# Nanobody replacements at the surface of a carrier domain

The target is a carrier domain-containing protein.

Target sequence, possibly a single domain of the protein: MGLDTVELVICIEKEFAIHIADQDAAQIFTVGQLCAYIELCQFTAHGFAVASQDSIYRRVVQILVGEFGIPAKKINRSARFIDDLGLD

Starting nanobody (VHH), numbered sequentially along the chain: QVQLQESGGGLVQPGGSLRLSCTASESISLIYNMGWYRQISGKERELVARIITRDDKIDYSDSVKGRFTITRDNTKNTVYLQMNSLKRGDTAVYYCNARAILGDDASNIWGQGTQVTVSS

This is the structural model for those sequences.
Amino acid sequence: MGLDTVELVICIEKEFAIHIADQDAAQIFTVGQLCAYIELCQFTAHGFAVASQDSIYRRVVQILVGEFGIPAKKINRSARFIDDLGLD
Amino acid sequence: QVQLQESGGGLVQPGGSLRLSCTASESISLIYNMGWYRQISGKERELVARIITRDDKIDYSDSVKGRFTITRDNTKNTVYLQMNSLKRGDTAVYYCNARAILGDDASNIWGQGTQVTVSS
């Protein structure tokens, strides 16, 4: 896992007030998978899936665009962080 | 396609034991929690036991504490439910459940169910 992906995990943990275990982070390769993980974490922590999939997705996209400079047009649920979005 | 493969149900006398197993398909990329629910005839499906894979925290329903034990194997893809001191009130269809990532989506995945019957 490169510096960009470690920094992404930190940004996500802060934004959503969650913890992403290293072993789980190593198995999350796409934007959609990250959003799914966040949804599962929030359900476990709160007993309900409060944030919609669209809300989680928009916030993840905002981080990718704002913190990492990734063009919004490259981002979709199947986009791979390394291979498609160029994170290291 | 079968996402969760269950086995181990059957008929047993009161006081007996059974062991259920459930194996998650490799197509499931990440399992967040995995466990067992049951549906007693005429009632709603209820939690029996669950493991949260991140920290191995285990939740048991009060009705099974001390009698049932859930374990997870080294691969994290299989869970077992050891059911000891079975009572007639434990008769139900037992369903494996996983909350997981399938493809790019969060999924609430259920097995087909296995009948456990406690009868003399």

None of these binders has been made or assayed, so all structures and binding effects are computed predictions.

## Round 1: L30I

Replacing the binder's Leu30, in CDR1, with isoleucine gives a variant predicted to bind more weakly than the starting design. Leucine rests against the target's Asp24 and Tyr37, whereas the variant cannot be placed reliably on the target. Both side chains are equally large and nonpolar, which suggests that shape matters here. The starting sequence remains the working design.

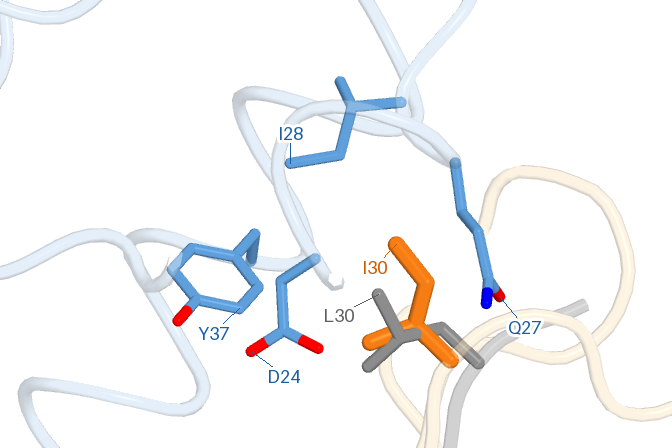
L30I near the target's Asp24, Gln27, Ile28 and Tyr37, with the old side chain in gray, the new one in orange and target residues in blue. The close-ups each come from a single predicted structure, whose polar contacts are dashed; a bond that most other predictions lack is treated as absent in the text.

## Round 2: A100G

The CDR3 replacement A100G underperforms in silico and is dropped. The binder's Ala100 only grazes the target's Leu40, yet with glycine no dependable binding arrangement emerges. So slight a contact hardly explains the loss. Alanine may instead help shape the loop, which the more flexible glycine would do less well.

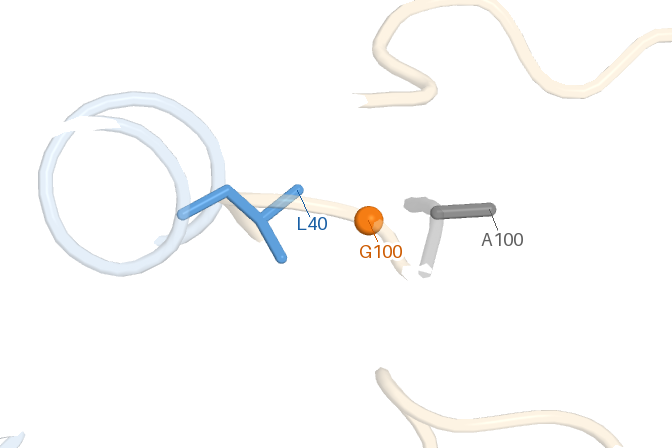
A100G overlaid on the earlier design's pose, beside the target's Leu40.

## Round 3: Y32N

With Y32N in CDR1, the nanobody is predicted to bind more weakly, so tyrosine stays. The ring of the binder's Tyr32 lies across the target's helical residues Tyr37, Leu40, Cys41 and Thr44. The variant's position on the target is uncertain, but a short, polar asparagine seems a poor substitute for a broad ring on this largely hydrophobic patch.

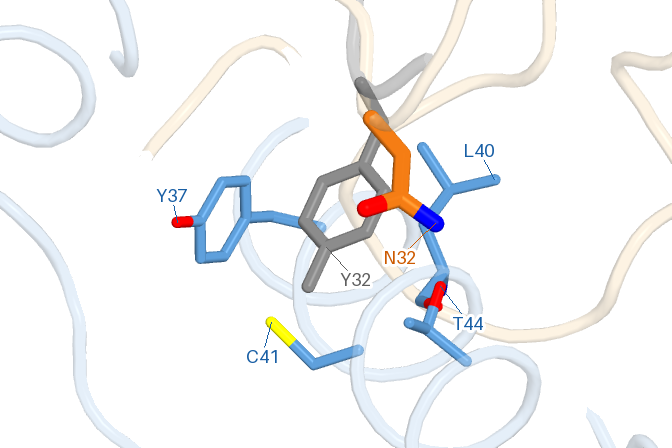
Y32N superimposed on the earlier design's pose, with the target's Tyr37, Leu40, Cys41 and Thr44.

## Round 4: G103L

Introducing G103L into CDR3 causes the design to underperform in silico. The binder's Gly103 makes a backbone hydrogen bond to the target's Gln33, while the leucine variant has no well-defined placement. Glycine can adopt backbone angles that other residues disfavor, and this bond may depend on that freedom. The replacement is not kept.

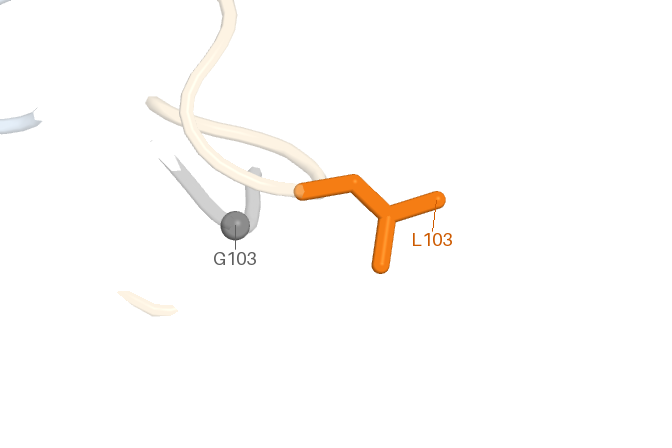
Close-up of G103L, with no target residue near enough to be drawn.

## Round 5: G103S

The G103S variant is predicted to bind much more weakly than the working design. Its complex is too uncertain to show whether the backbone bond to the target's Gln33 survives. Serine is small and polar, so leucine's bulk and hydrophobicity are unlikely to be the whole difficulty at this position. Glycine is retained.

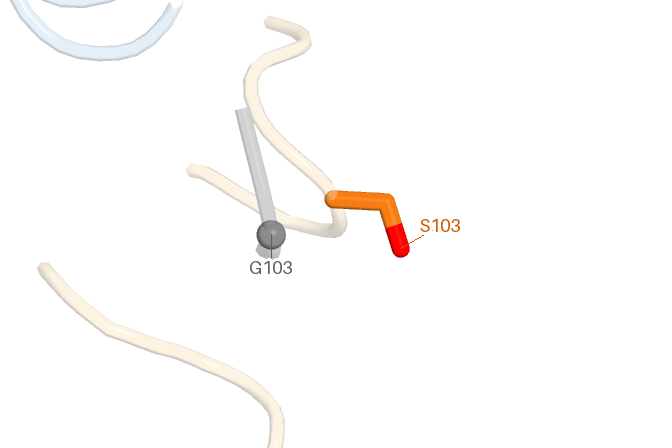
The G103S site, where no target residue lies within drawing range.

## Round 6: R54S

In CDR2, R54S outperforms the working design in silico by a wide margin. The binder's Arg54 merely brushes the target's His19, Ala21, Gln23, Asp24 and Tyr37, with no salt bridge despite the nearby aspartate. With serine, a backbone hydrogen bond to the target's Gln23 appears. Removing a long, flexible side chain plausibly lets the loop settle close enough to form it. Ser54 joins the working design.

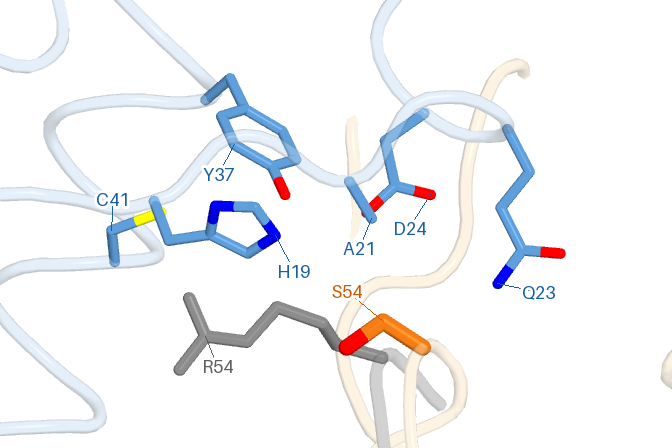
R54S among the target's His19, Ala21, Gln23, Asp24, Tyr37 and Cys41.

## Round 7: G103N

Tried on the new working design, G103N underperforms heavily in silico and is discarded. Where glycine bonds through its backbone to the target's Gln33, asparagine leaves the nanobody without a credible placement. Asparagine often stands in for glycine in turns, so this loop may need either glycine's full flexibility or the absence of a side chain.

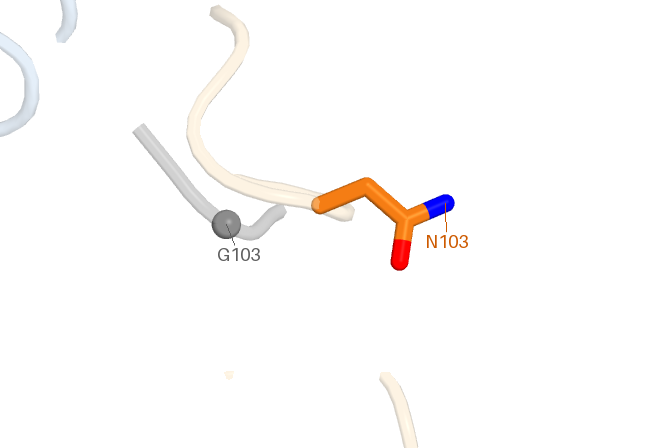
Close-up of G103N, without any target residue close enough to show.

## Round 8: I101Y

Exchanging Ile101 of CDR3 for tyrosine yields a nanobody predicted to bind far more weakly. Isoleucine nestles against Gln33, Ala36 and Tyr37 on the target helix, and the variant cannot be positioned with confidence. A compact aliphatic group probably suits this spot better than a long ring with a polar tip. Isoleucine remains.

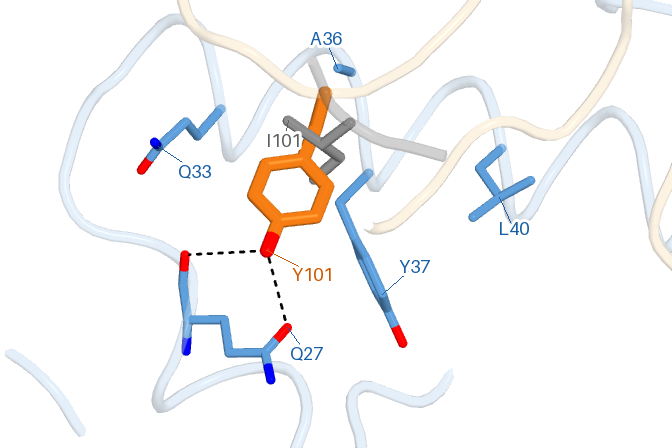
I101Y with the target's Gln27, Gln33, Ala36, Tyr37 and Leu40.

## Round 9: R99Y

The replacement R99Y, at the start of CDR3, underperforms markedly in silico and is set aside. The binder's Arg99 leans on the target's Phe43, while the tyrosine variant has no trustworthy bound arrangement. Arginine can lay its flexible chain and flat, charged end against an aromatic ring. Tyrosine is stiffer and uncharged, and either difference could be responsible.

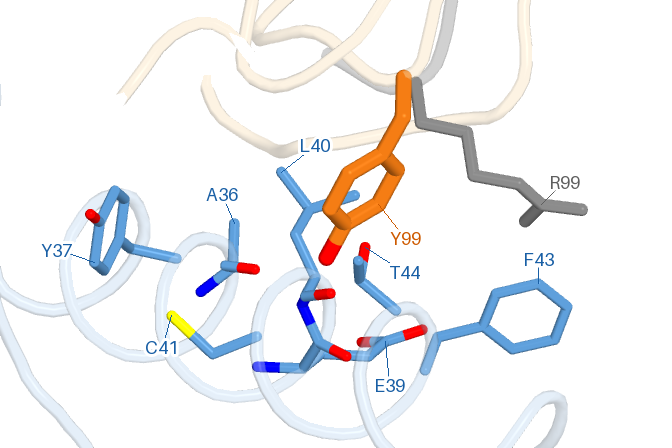
R99Y laid over the earlier design's pose, with target residues including Glu39, Leu40, Phe43 and Thr44.

## Round 10: A100F

Much weaker binding is predicted for A100F. Alanine's light touch on the target's Leu40 gives way to an unresolved complex, so the ring offers no evident gain in packing. Together with the glycine result, this suggests that alanine's size suits the loop, with phenylalanine perhaps crowding its neighbors. The working design keeps Ala100.

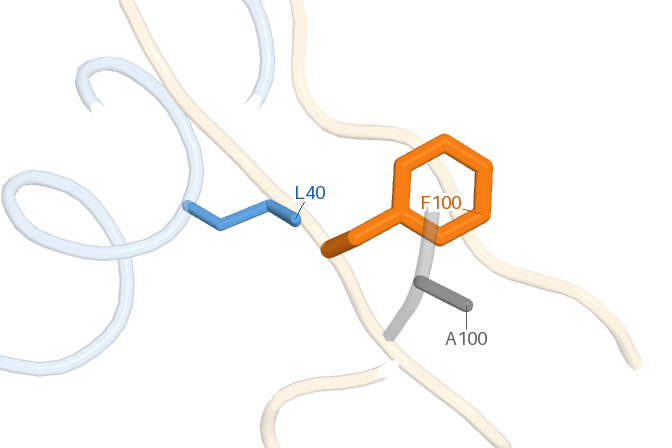
A100F placed on the earlier design's pose, next to the target's Leu40.

## Round 11: L30F

The nanobody carrying L30F underperforms the working design in silico. Phenylalanine preserves leucine's contacts with the target's Asp24 and Tyr37 and also reaches Gln27. The contacts alone therefore do not explain the decline, although a rigid ring may fit less comfortably than leucine. Leu30 is retained.

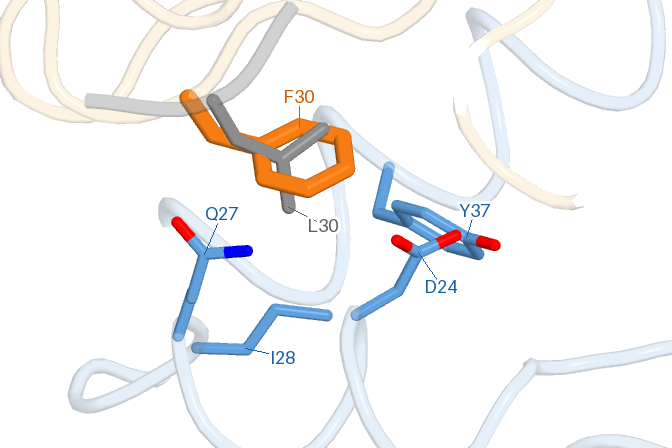
L30F against the target's Asp24, Gln27, Ile28 and Tyr37.

## Round 12: N33T

Replacing Asn33 of CDR1 with threonine produces a design predicted to bind more tightly. Both residues only skim the target's Thr44, so direct contact does not account for the gain. Threonine's branched side chain may steady the binder next to Tyr32, though this is conjecture. Thr33 is carried forward alongside Ser54.

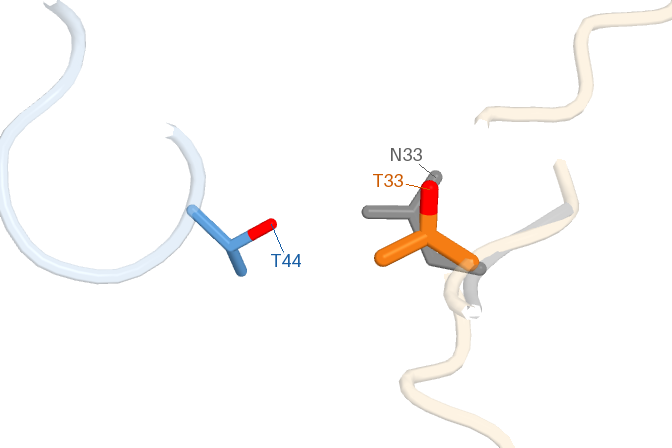
N33T beside the target's Thr44.

## Round 13: A100G

Repeated in the working design that now holds Ser54 and Thr33, A100G underperforms severely in silico. As before, alanine scarcely meets the target's Leu40, and the glycine variant has no reliable placement. The gains elsewhere apparently do not relieve the loop's need for alanine, which stays.

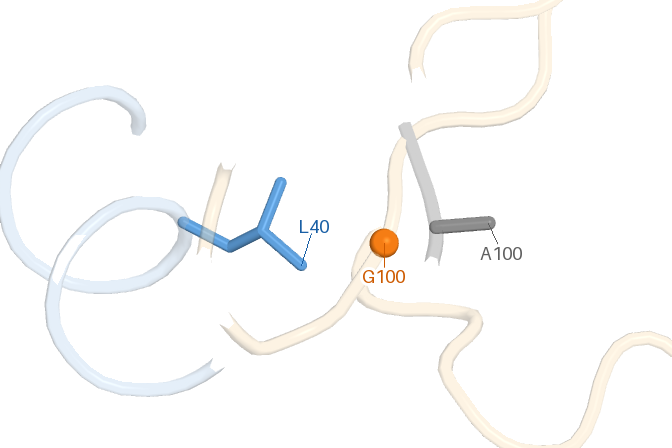
A100G mapped onto the earlier design's pose, near the target's Leu40.

## Round 14: L30E

With L30E, the nanobody is predicted to bind much more weakly, and the replacement is rejected. Leucine sits against the target's Asp24 and Tyr37, whereas the glutamate variant's position is uncertain. A carboxylate here would probably be repelled by Asp24 and offer Tyr37 less nonpolar surface, adding a chemical mismatch to the change in shape.

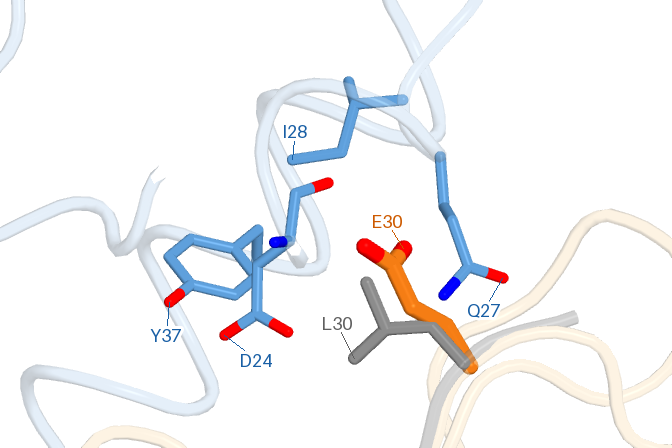
L30E overlaid on the earlier design's pose, with the target's Asp24, Gln27, Ile28 and Tyr37.

## Round 15: G103K

The G103K variant underperforms in silico. Glycine's backbone bond to the target's Gln33 is lost, and lysine makes no lasting contact of its own. The binder's neighboring Asp104 now hydrogen-bonds to Gln33, but gives up its bond to the target's Thr30 and its packing against the target's Gly32. This exchange suggests that a side chain at position 103 displaces the loop tip. Glycine is kept.

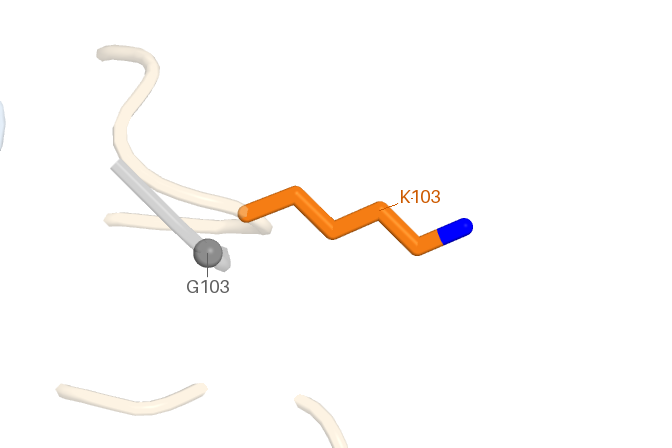
Close-up of G103K, with no target residue in range to be drawn.

## Round 16: T33S

Trimming the binder's Thr33 to serine gives a variant predicted to bind more weakly. The faint contact with the target's Thr44 fades, and Ile52 of the binder's CDR2 also stops packing against that residue. Serine retains the hydroxyl but lacks threonine's methyl branch, as does the original asparagine, so that branch may help organize the binder around Thr44. Threonine stays in the working design.

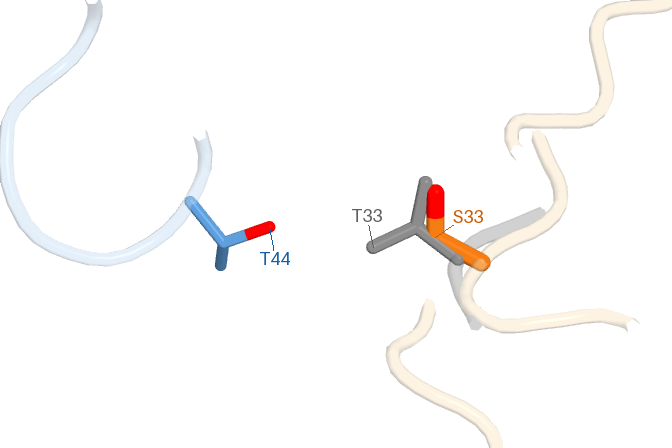
T33S next to the target's Thr44.

## Round 17: D104N

The CDR3 replacement D104N outperforms the working design in silico and is adopted. Asparagine keeps aspartate's hydrogen bond to the target's Thr30 and its packing against the target's Gly32, while a backbone bond to the target's Arg77 disappears. These contacts do not explain the gain. One possibility is that a neutral amide sheds water more readily than a carboxylate when it lies against the target.

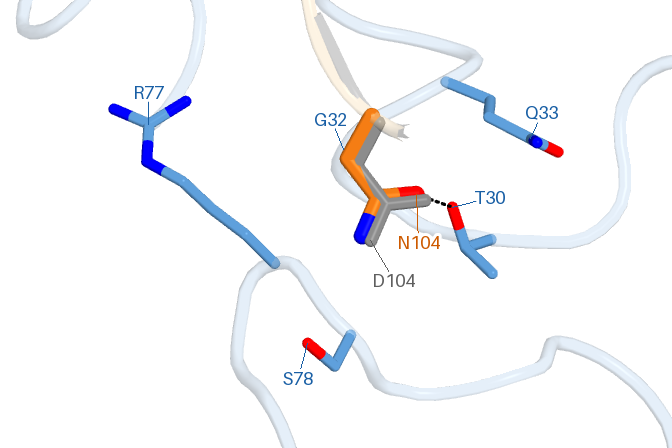
D104N with the target's Thr30, Gly32, Gln33, Arg77 and Ser78.

## Round 18: L30I

Revisited with Ser54, Thr33 and Asn104 in place, L30I is again predicted to bind more weakly. This time its contacts can be read: isoleucine meets the target's Asp24 and Tyr37, as leucine does, and adds Gln27 and Ile28. As with phenylalanine, touching more of the target brings no advantage, perhaps because leucine's shape fits better. Leucine is retained.

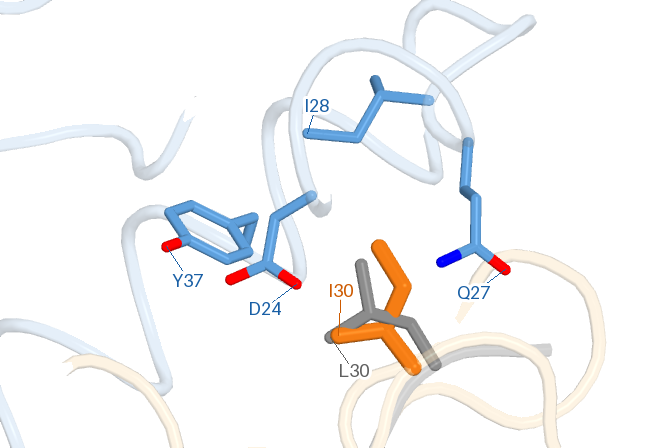
L30I in the updated nanobody, near the target's Asp24, Gln27, Ile28 and Tyr37.

## The final design

The best design is the one reached in round 17, combining R54S, N33T and D104N. It is predicted to bind far more tightly than the starting nanobody, and its interface is modelled with confidence.

Final sequence: QVQLQESGGGLVQPGGSLRLSCTASESISLIYTMGWYRQISGKERELVARIITSDDKIDYSDSVKGRFTITRDNTKNTVYLQMNSLKRGDTAVYYCNARAILGNDASNIWGQGTQVTVSS

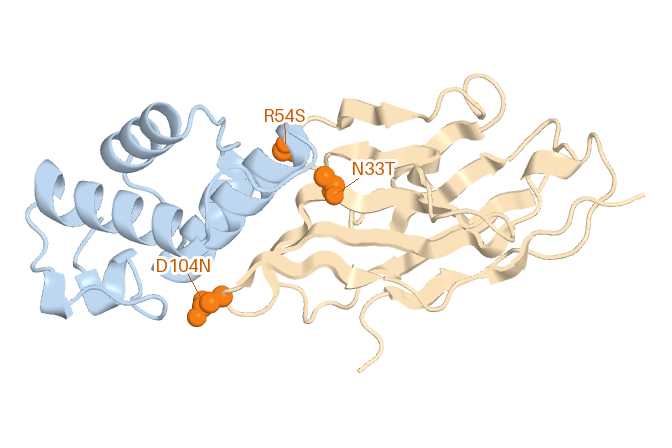
The whole final complex, with the target in pale blue, the binder in pale orange and the side chains that differ from the start as orange spheres.

## What this target wants from a binder

The predictions favor close coverage of the target's helical face from Gln33 to Thr44. The binder supplies a broad aromatic ring at Tyr32, a compact aliphatic group at Ile101, arginine at position 99 against the target's Phe43, and leucine at position 30 against the target's Asp24 and Tyr37. The binder's Ile52 and Ala106 also pack on this face, although neither was varied.

Around this core, the predictions favor small or neutral residues that accommodate hydrogen bonds. The binder's Ser54 and Gly103 make backbone bonds to the target's Gln23 and Gln33, respectively, and its Asn104 bonds to the target's Thr30. Threonine at binder position 33 and alanine at position 100 are preferred despite minimal contact, possibly because they support the loops.

On the binder, the predictions argue against adding a side chain at position 103, placing large rings at 99, 100 or 101, introducing glycine at 100, or trading Tyr32 for a small polar residue. They also disfavor reshaping Leu30 and, especially, putting a negative charge there beside the target's Asp24.